Computed effects of serial substitutions in a nanobody directed at a DAHP synthase ferredoxin-like domain

The target is the DAHP synthase ferredoxin-like domain-containing protein from Flavihumibacter, and the chain considered here may be only one domain of it. DAHP synthases catalyse the first step of the shikimate pathway, which leads to the aromatic amino acids.

Target sequence: MTDYFFYFYAGMETMKFIAVVENKQEIDRIAEALRNMGCTIERILKRTGVISGQSGSRSLRDLAIKGIRSVEPERNVKKL

The site combines two kinds of surface. One is the end of a helix, running from Glu32 through Arg35 and Asn36 to Met37, and it is polar and charged. The other is a strand, Thr40 to Leu45, which offers backbone groups for pairing as well as side chains of mixed character. Phe8, Met12 and the loop residues Glu13 and Thr14 lie at its margin.

The binder is a nanobody of 121 residues. Both chains are numbered sequentially, without an antibody numbering scheme.

Starting sequence: QVQLVESGGGLVQAGGSLRLSCAASGFTVSDHDMRWYRQAPGKEREWVAAIRSGDGATYYADSVKGRFTISRDNAKNTVYLQMNSLKPEDTAVYYCNVEVKTDEYNIKNYWGQGTQVTVSA

Folding the sequences together gives this model.
């Protein structure tokens, strides 16, 4: 019984990602495409072409859509 | 305090209709893009529909085009999802979402608790 309740909440588990776009002028369009795939957007850096957010239940490989140069997991900044 | 409360879900036979409501407080719905998402158990969260801030342009996922309509009532500060020609595949918890910019770079997402829609064959 309790496991089903946790299952519903855990079904929203996500991975934090950082995506670099190919063309910075298209960043809003790319962010919208990610939203349409079920991602949540938490930061848009227009000058550097970076979008960060959470992938929903999608893998980071799935986020490497047309117009995205790279997608990486958001990591601890302690790494040099 | 931003809050979203979904309602209007329920059990309906295939081919039927439901209208979902998302009552908003702490912000004006016409000032923000508003979105509906859905998630069935064991499946990925899926975007369903959006209504753009200001002009109210509407957008839909391919799976619901022609069957679902997003709208808003600014006087009631509420967003609606009219769902027609419902199919068993539409069975899910439906969530309302708003993005609020907290500064030049950062966005906070708010979600409601969701409303269950169950479509029986």

In the starting model, the CDR3 of the binder lies along the target strand: Tyr105 and Ile107 pair backbone to backbone with Ile44 and Glu42. Arg35 in CDR1 forms a salt bridge with the target's Glu32, and Glu99 in CDR3 forms one with the target's Arg35. Structures and outcomes alike are model predictions; they are plausible, but no experiment has verified them. Each variant below is compared with the template, meaning the best design up to that point.

With p.Asn109His applied, binding to the target is presumably much reduced, and the template is unchanged. Position 109 lies in CDR3, where Asn109 rests against the target's Thr40 and bonds to the backbone of Ile41. His109 keeps both contacts. The losses are elsewhere: Tyr37 gives up its contacts with Arg35 and Gly38 of the target, and Glu99 no longer packs against Arg35. These may account for the result, but why a change at 109 should cause them is unclear.

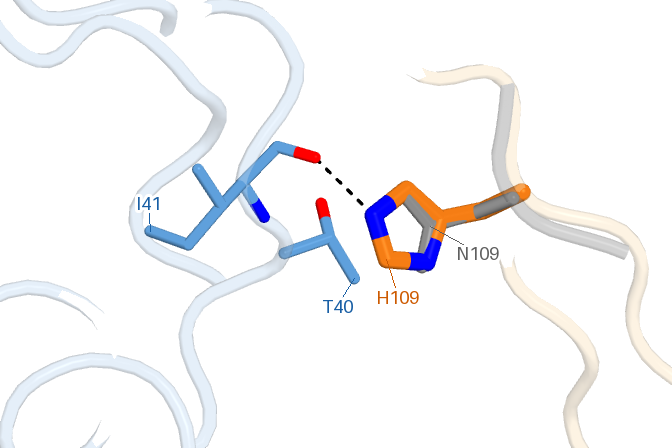
The p.Asn109His substitution, with the old side chain in gray, the new one in orange and the target's Thr40 and Ile41 in blue. Throughout, dashed lines are the polar contacts of just the one model drawn; the text follows the consensus of the predictions, so the two can differ.

For the p.Asn106Asp variant versus the template, the model has the variant binding far more weakly, so the template stays. Asn106, in CDR3, hydrogen-bonds to the target's Arg43. The model gives no reliable placement for Asp106, so its contacts cannot be read. An acid might be expected to suit Arg43, but the target's Glu42 is also close by, and repulsion from it is one possible reason for the loss.

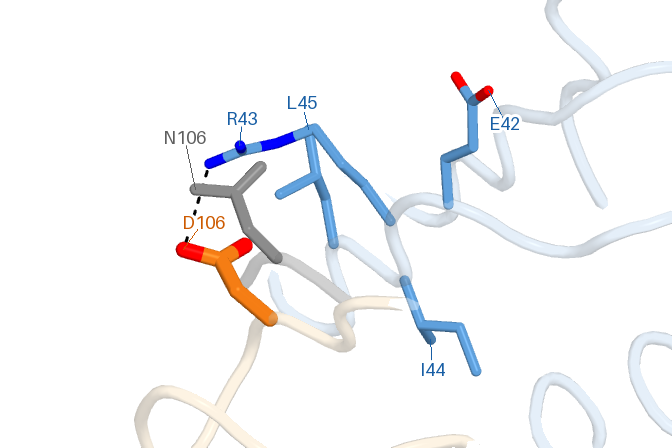
The p.Asn106Asp substitution beside the target's Glu42, Arg43, Ile44 and Leu45.

For the p.Asp33Arg variant, it is again binding to the target that is assessed; the variant is predicted to bind more strongly than the template, and it becomes the new template. Asp33, in CDR1, has no steady contact with the target. Arg33 forms a salt bridge with Glu32 and lies against the target's Arg35, despite the like charge. The pose shifts, and the binder's own Arg35 loses its salt bridge with Glu32. The gain probably reflects a positive side chain meeting an acidic one.

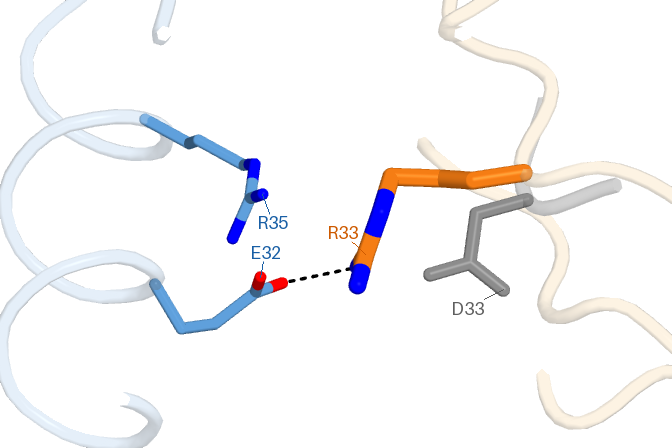
The p.Asp33Arg substitution beside the target's Glu32 and Arg35.

p.Asn109Ser is likely, relative to the template, detrimental to binding the target, and the template is kept. Asn109 packs against Thr40 and bonds to the backbone of Ile41, whereas the shorter Ser109 makes only marginal contact with either. Two contacts appear elsewhere, from the binder's Arg35 to Glu32 and from Arg45 to Thr40, without making up the difference. The smaller side chain presumably leaves this part of the strand poorly covered.

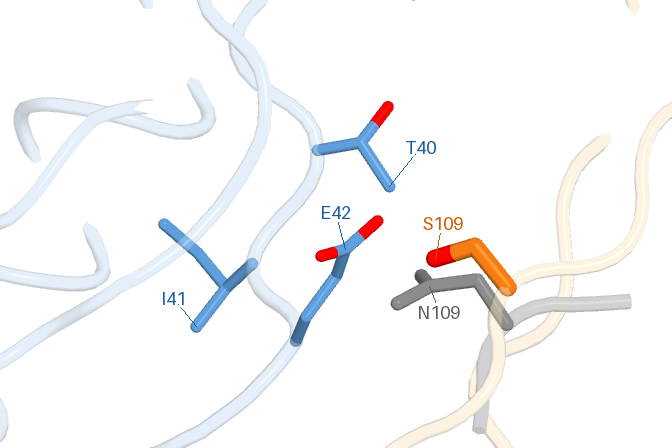
The p.Asn109Ser substitution beside the target's Thr40, Ile41 and Glu42.

With p.Arg35Glu applied, binding to the target is presumably much reduced, and the template stands. In the shifted pose, the binder's Arg35 packs against the target's Arg35 and bonds to its backbone, although the two charges are alike. Glu35 has the opposite charge, yet it hardly meets that residue and forms no salt bridge. The lost contact may explain the result; a new bond from Arg45 to Thr40 does not offset it.

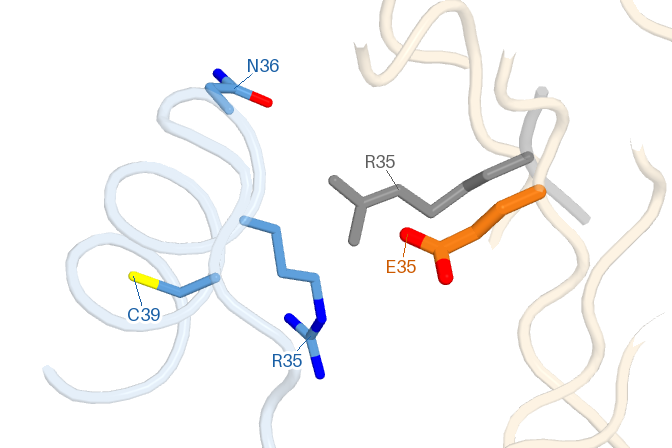
The p.Arg35Glu substitution beside the target's Arg35, Asn36 and Cys39.

For the p.Arg35Asn + p.Asn109His variant versus the template, the model has the variant binding more tightly, and it becomes the new template. Asn35 has no steady contact with the target, so the like charge facing the target's Arg35 is gone. His109 keeps the packing on Thr40 and the bond to the backbone of Ile41. Arg33 also gains a bond to Asn36, Tyr37 packs on Thr40, and Arg45 bonds to the backbone of Met12. Relief of charge repulsion may contribute, but the two substitutions are not separated here, so neither can be credited alone.

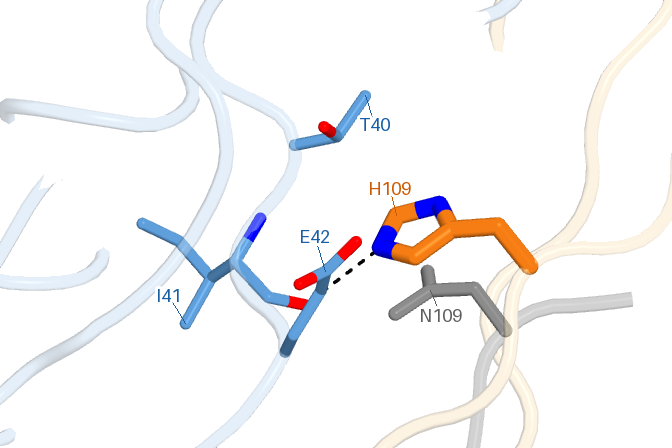
The p.Asn109His part of the p.Arg35Asn + p.Asn109His variant, beside the target's Thr40, Ile41 and Glu42.

For the p.Tyr59Val variant, binding to the target is assessed in the same way; the variant is predicted to bind about as strongly as the template, which is retained. Tyr59, in CDR2, packs on the target's Asn36, and Val59 does the same. The contact seems to need some nonpolar surface rather than an aromatic ring.

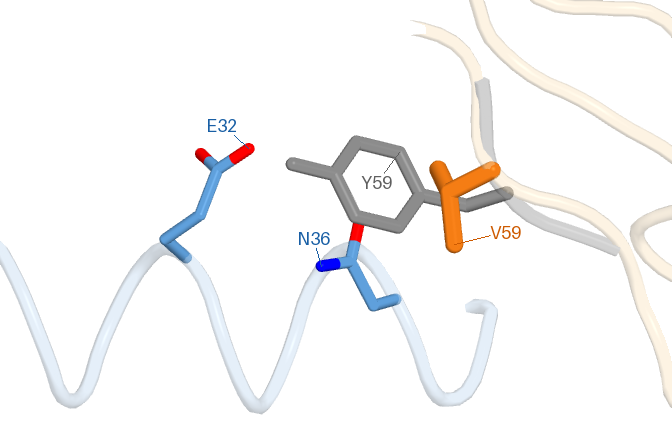
The p.Tyr59Val substitution beside the target's Glu32 and Asn36.

p.Arg33His + p.His109Thr is likely, relative to the template, strongly detrimental to binding the target, and the template does not change. Arg33 holds Glu32 by a salt bridge and also bonds to Asn36 and to the backbone of the target's Arg35; His109 covers Thr40. The model places neither replacement reliably. Histidine is shorter than arginine and often uncharged, which may weaken the hold on Glu32, but the share of each substitution is unknown.

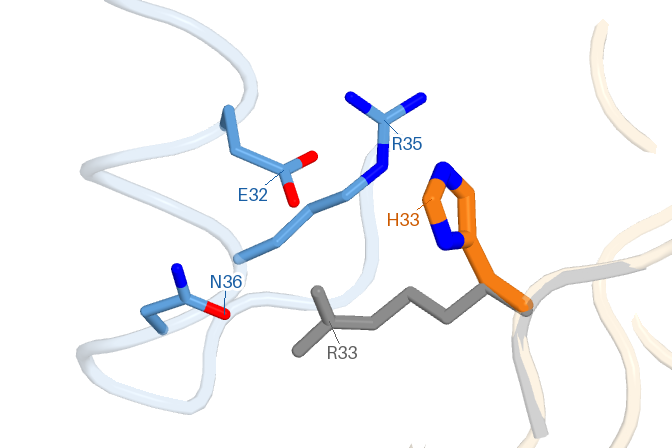
The p.Arg33His part of the p.Arg33His + p.His109Thr variant, laid onto the earlier design's pose, beside the target's Glu32, Arg35 and Asn36.

With p.Ile107Phe applied, binding to the target is presumably enhanced, and this variant becomes the new template. Ile107, in CDR3, packs on the target's Ile41, Glu42 and Ile44 while its backbone pairs with Glu42. Phe107 retains all of these contacts. Tyr37 meanwhile exchanges its packing on Thr40 for a bond to the backbone of Gly38. The larger aromatic side chain probably buries more nonpolar surface against the two isoleucines.

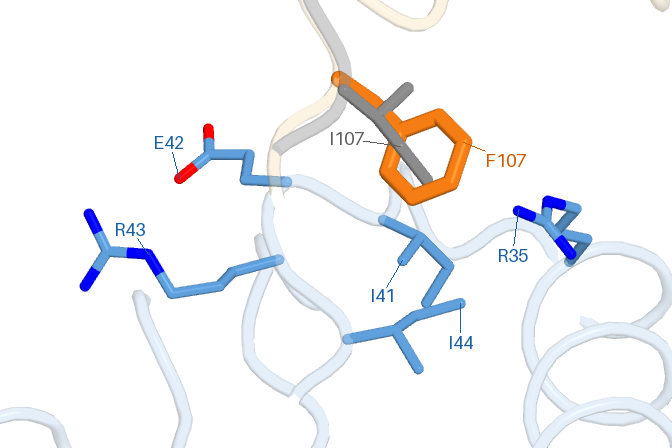
The p.Ile107Phe substitution beside the target's Arg35, Ile41, Glu42, Arg43 and Ile44.

For the p.Arg33Ser + p.Tyr59Ser variant versus the template, the model has the variant binding far more weakly, so the template remains. Ser33 makes no steady contact where Arg33 held Glu32, Arg35 and Asn36, and Ser59 only grazes Asn36. Arg52 picks up a salt bridge with Glu32, but Tyr37 loses its bond to Gly38 and Glu99 its packing on Arg35. Two small polar side chains presumably leave the helix end underfilled, though the effects of the pair are not resolved.

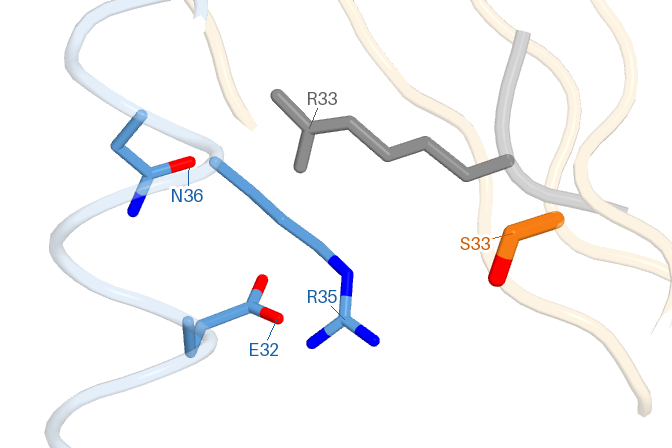
The p.Arg33Ser part of the p.Arg33Ser + p.Tyr59Ser variant, beside the target's Glu32, Arg35 and Asn36.

Binding to the target is likewise assessed for the p.Arg33Ser + p.Tyr105Asp variant; the variant is predicted to bind far less strongly than the template, which is kept. Ser33 again has no steady contact, and Arg52 again reaches Glu32. Asp105 keeps the backbone pairing with Ile44 and still lies against Leu45. A charged side chain is a doubtful neighbour for leucine, but the loss of Arg33 is an equally possible cause, and the two are not told apart.

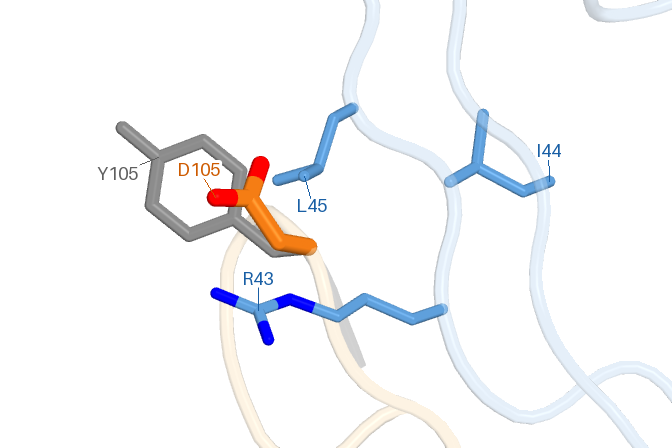
The p.Tyr105Asp part of the p.Arg33Ser + p.Tyr105Asp variant, beside the target's Arg43, Ile44 and Leu45.

p.Phe107Lys is likely, relative to the template, strongly detrimental to binding the target, and the template holds. Phe107 packs on Ile41, Glu42 and Ile44; for Lys107 the model offers no dependable placement. Glu42 could in principle attract a lysine, but a charged side chain probably fits poorly between the two isoleucines.

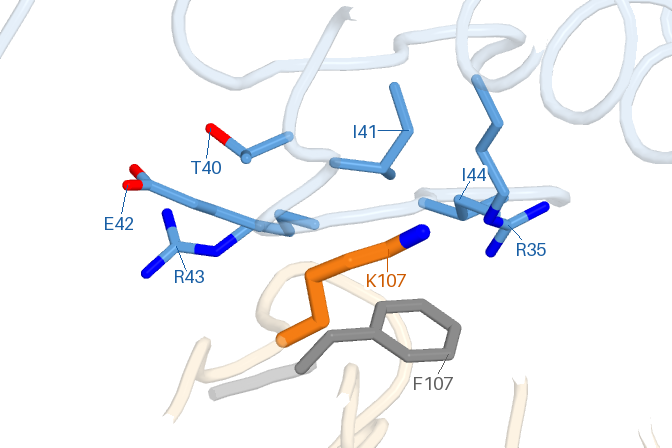
The p.Phe107Lys substitution, laid onto the earlier design's pose, beside the target's Arg35, Thr40, Ile41, Glu42, Arg43 and Ile44.

With p.Tyr59Trp applied, binding to the target is presumably maintained at about the same level, and the template is not replaced. Trp59 packs on Asn36 just as Tyr59 does. The extra size of the side chain brings no new contact, which agrees with the lack of any clear change.

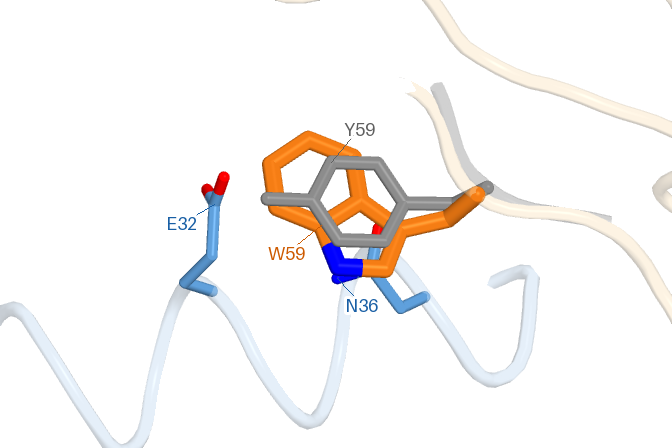
The p.Tyr59Trp substitution beside the target's Glu32 and Asn36.

For the p.Asn106Ser variant versus the template, the model has the two binding about equally, and the template stays in place. Asn106 bonds to Arg43, whereas Ser106 has only slight contact with Glu42 and Arg43. The bond to Arg43 therefore seems to add little, and an uncharged polar side chain appears sufficient here.

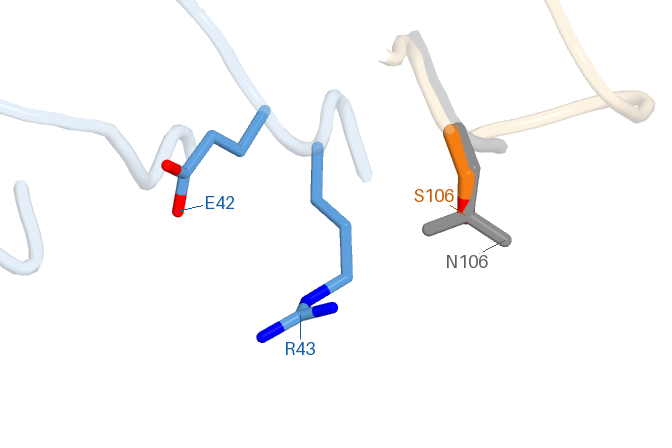
The p.Asn106Ser substitution beside the target's Glu42 and Arg43.

For the p.Arg33Lys variant, where binding to the target is again the question, the variant is predicted to bind far less strongly than the template, which is unchanged. Lys33 still packs on the target's Arg35, with the like charge, but it loses the salt bridge with Glu32 and the bonds to Asn36 and the Arg35 backbone. Positive charge alone is evidently not enough in the model; arginine's larger, multiply bonding head group probably matters.

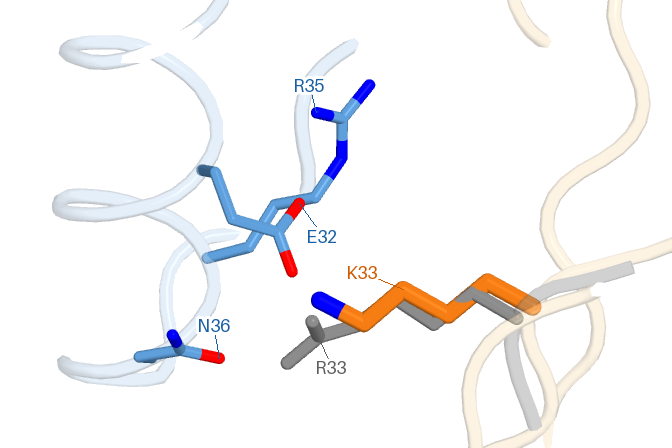
The p.Arg33Lys substitution beside the target's Glu32, Arg35 and Asn36.

p.Arg33Gln + p.Tyr59Asn is likely, relative to the template, strongly detrimental to binding the target, and the template is retained. Gln33 has little contact with Arg35 and none with Glu32, while Asn59 gives up Asn36 for a bond to Glu32. Around them, Tyr37 moves its bond from Gly38 to Cys39, Trp47 trades Gly38 for Arg35, and Glu99 no longer packs on Arg35. The missing positive charge opposite Glu32 is a likely factor, but the substitutions are not separated.

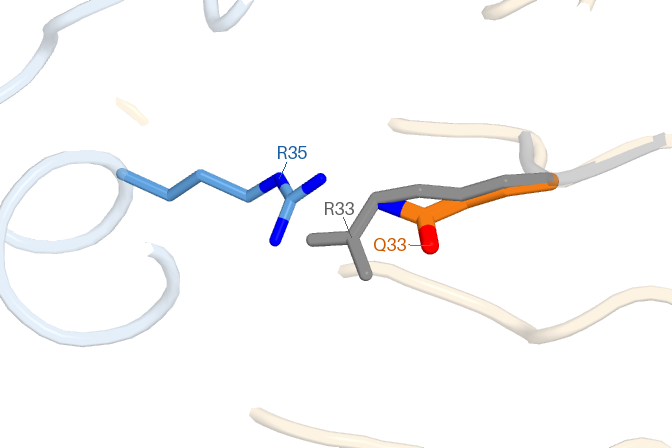
The p.Arg33Gln part of the p.Arg33Gln + p.Tyr59Asn variant, with the old binder laid onto the new pose, beside the target's Arg35.

With p.Tyr59Ile applied, binding to the target is presumably maintained, with no clear difference from the template. Ile59 packs on Asn36 as Tyr59 does, and Arg45 gains a bond to Thr14 that brings no evident benefit. A branched aliphatic side chain seems to serve as well as an aromatic one.

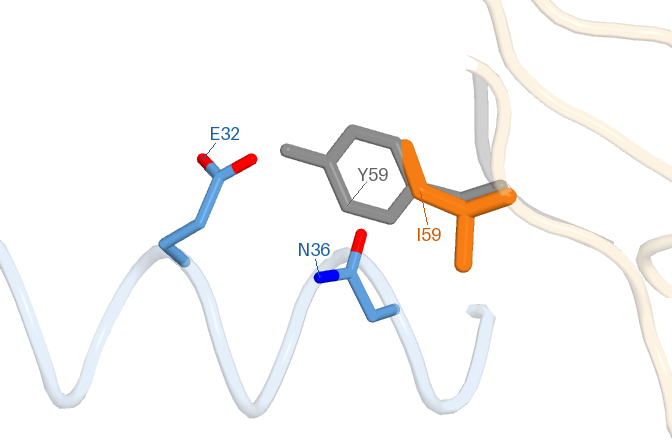
The p.Tyr59Ile substitution beside the target's Glu32 and Asn36.

The best design overall is therefore the p.Ile107Phe variant, which carries p.Asp33Arg, p.Arg35Asn, p.Ile107Phe and p.Asn109His relative to the start. It is predicted to bind far better than the starting design.

Final sequence: QVQLVESGGGLVQAGGSLRLSCAASGFTVSDHRMNWYRQAPGKEREWVAAIRSGDGATYYADSVKGRFTISRDNAKNTVYLQMNSLKPEDTAVYYCNVEVKTDEYNFKHYWGQGTQVTVSA

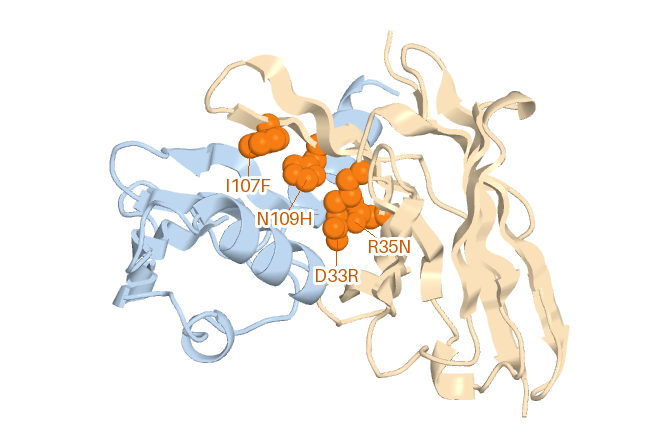
The whole final complex, with the target in pale blue, the binder in pale orange and the side chains that differ from the start as orange spheres.

Taken together, the predictions favor a binder that grips the helix end by charge and covers the strand with nonpolar surface. At position 33 they favor arginine, which pairs with the target's Glu32; lysine alone is much worse, and serine, glutamine and histidine fare badly too, though only alongside other substitutions. At 107 they favor a large hydrophobic side chain against Ile41 and Ile44, with phenylalanine ahead of isoleucine and lysine to be avoided. Position 106 accepts asparagine or serine but not, it seems, aspartate. Position 59 tolerates tyrosine, tryptophan, valine or isoleucine against Asn36; small polar replacements are tested only together with the loss of Arg33.

Two positions call for more caution. Histidine at 109 is harmful in the starting design yet part of an improved variant together with Asn35, so its value appears to depend on context; serine there is worse than asparagine. At 35, glutamate is unfavorable, while the merit of asparagine is not isolated from that of His109. Tyr105 is best kept, though its one replacement comes with the loss of Arg33. The framework contacts, such as Trp111 and Tyr95 against Phe8 and Met12, are never varied, so their importance remains an open question.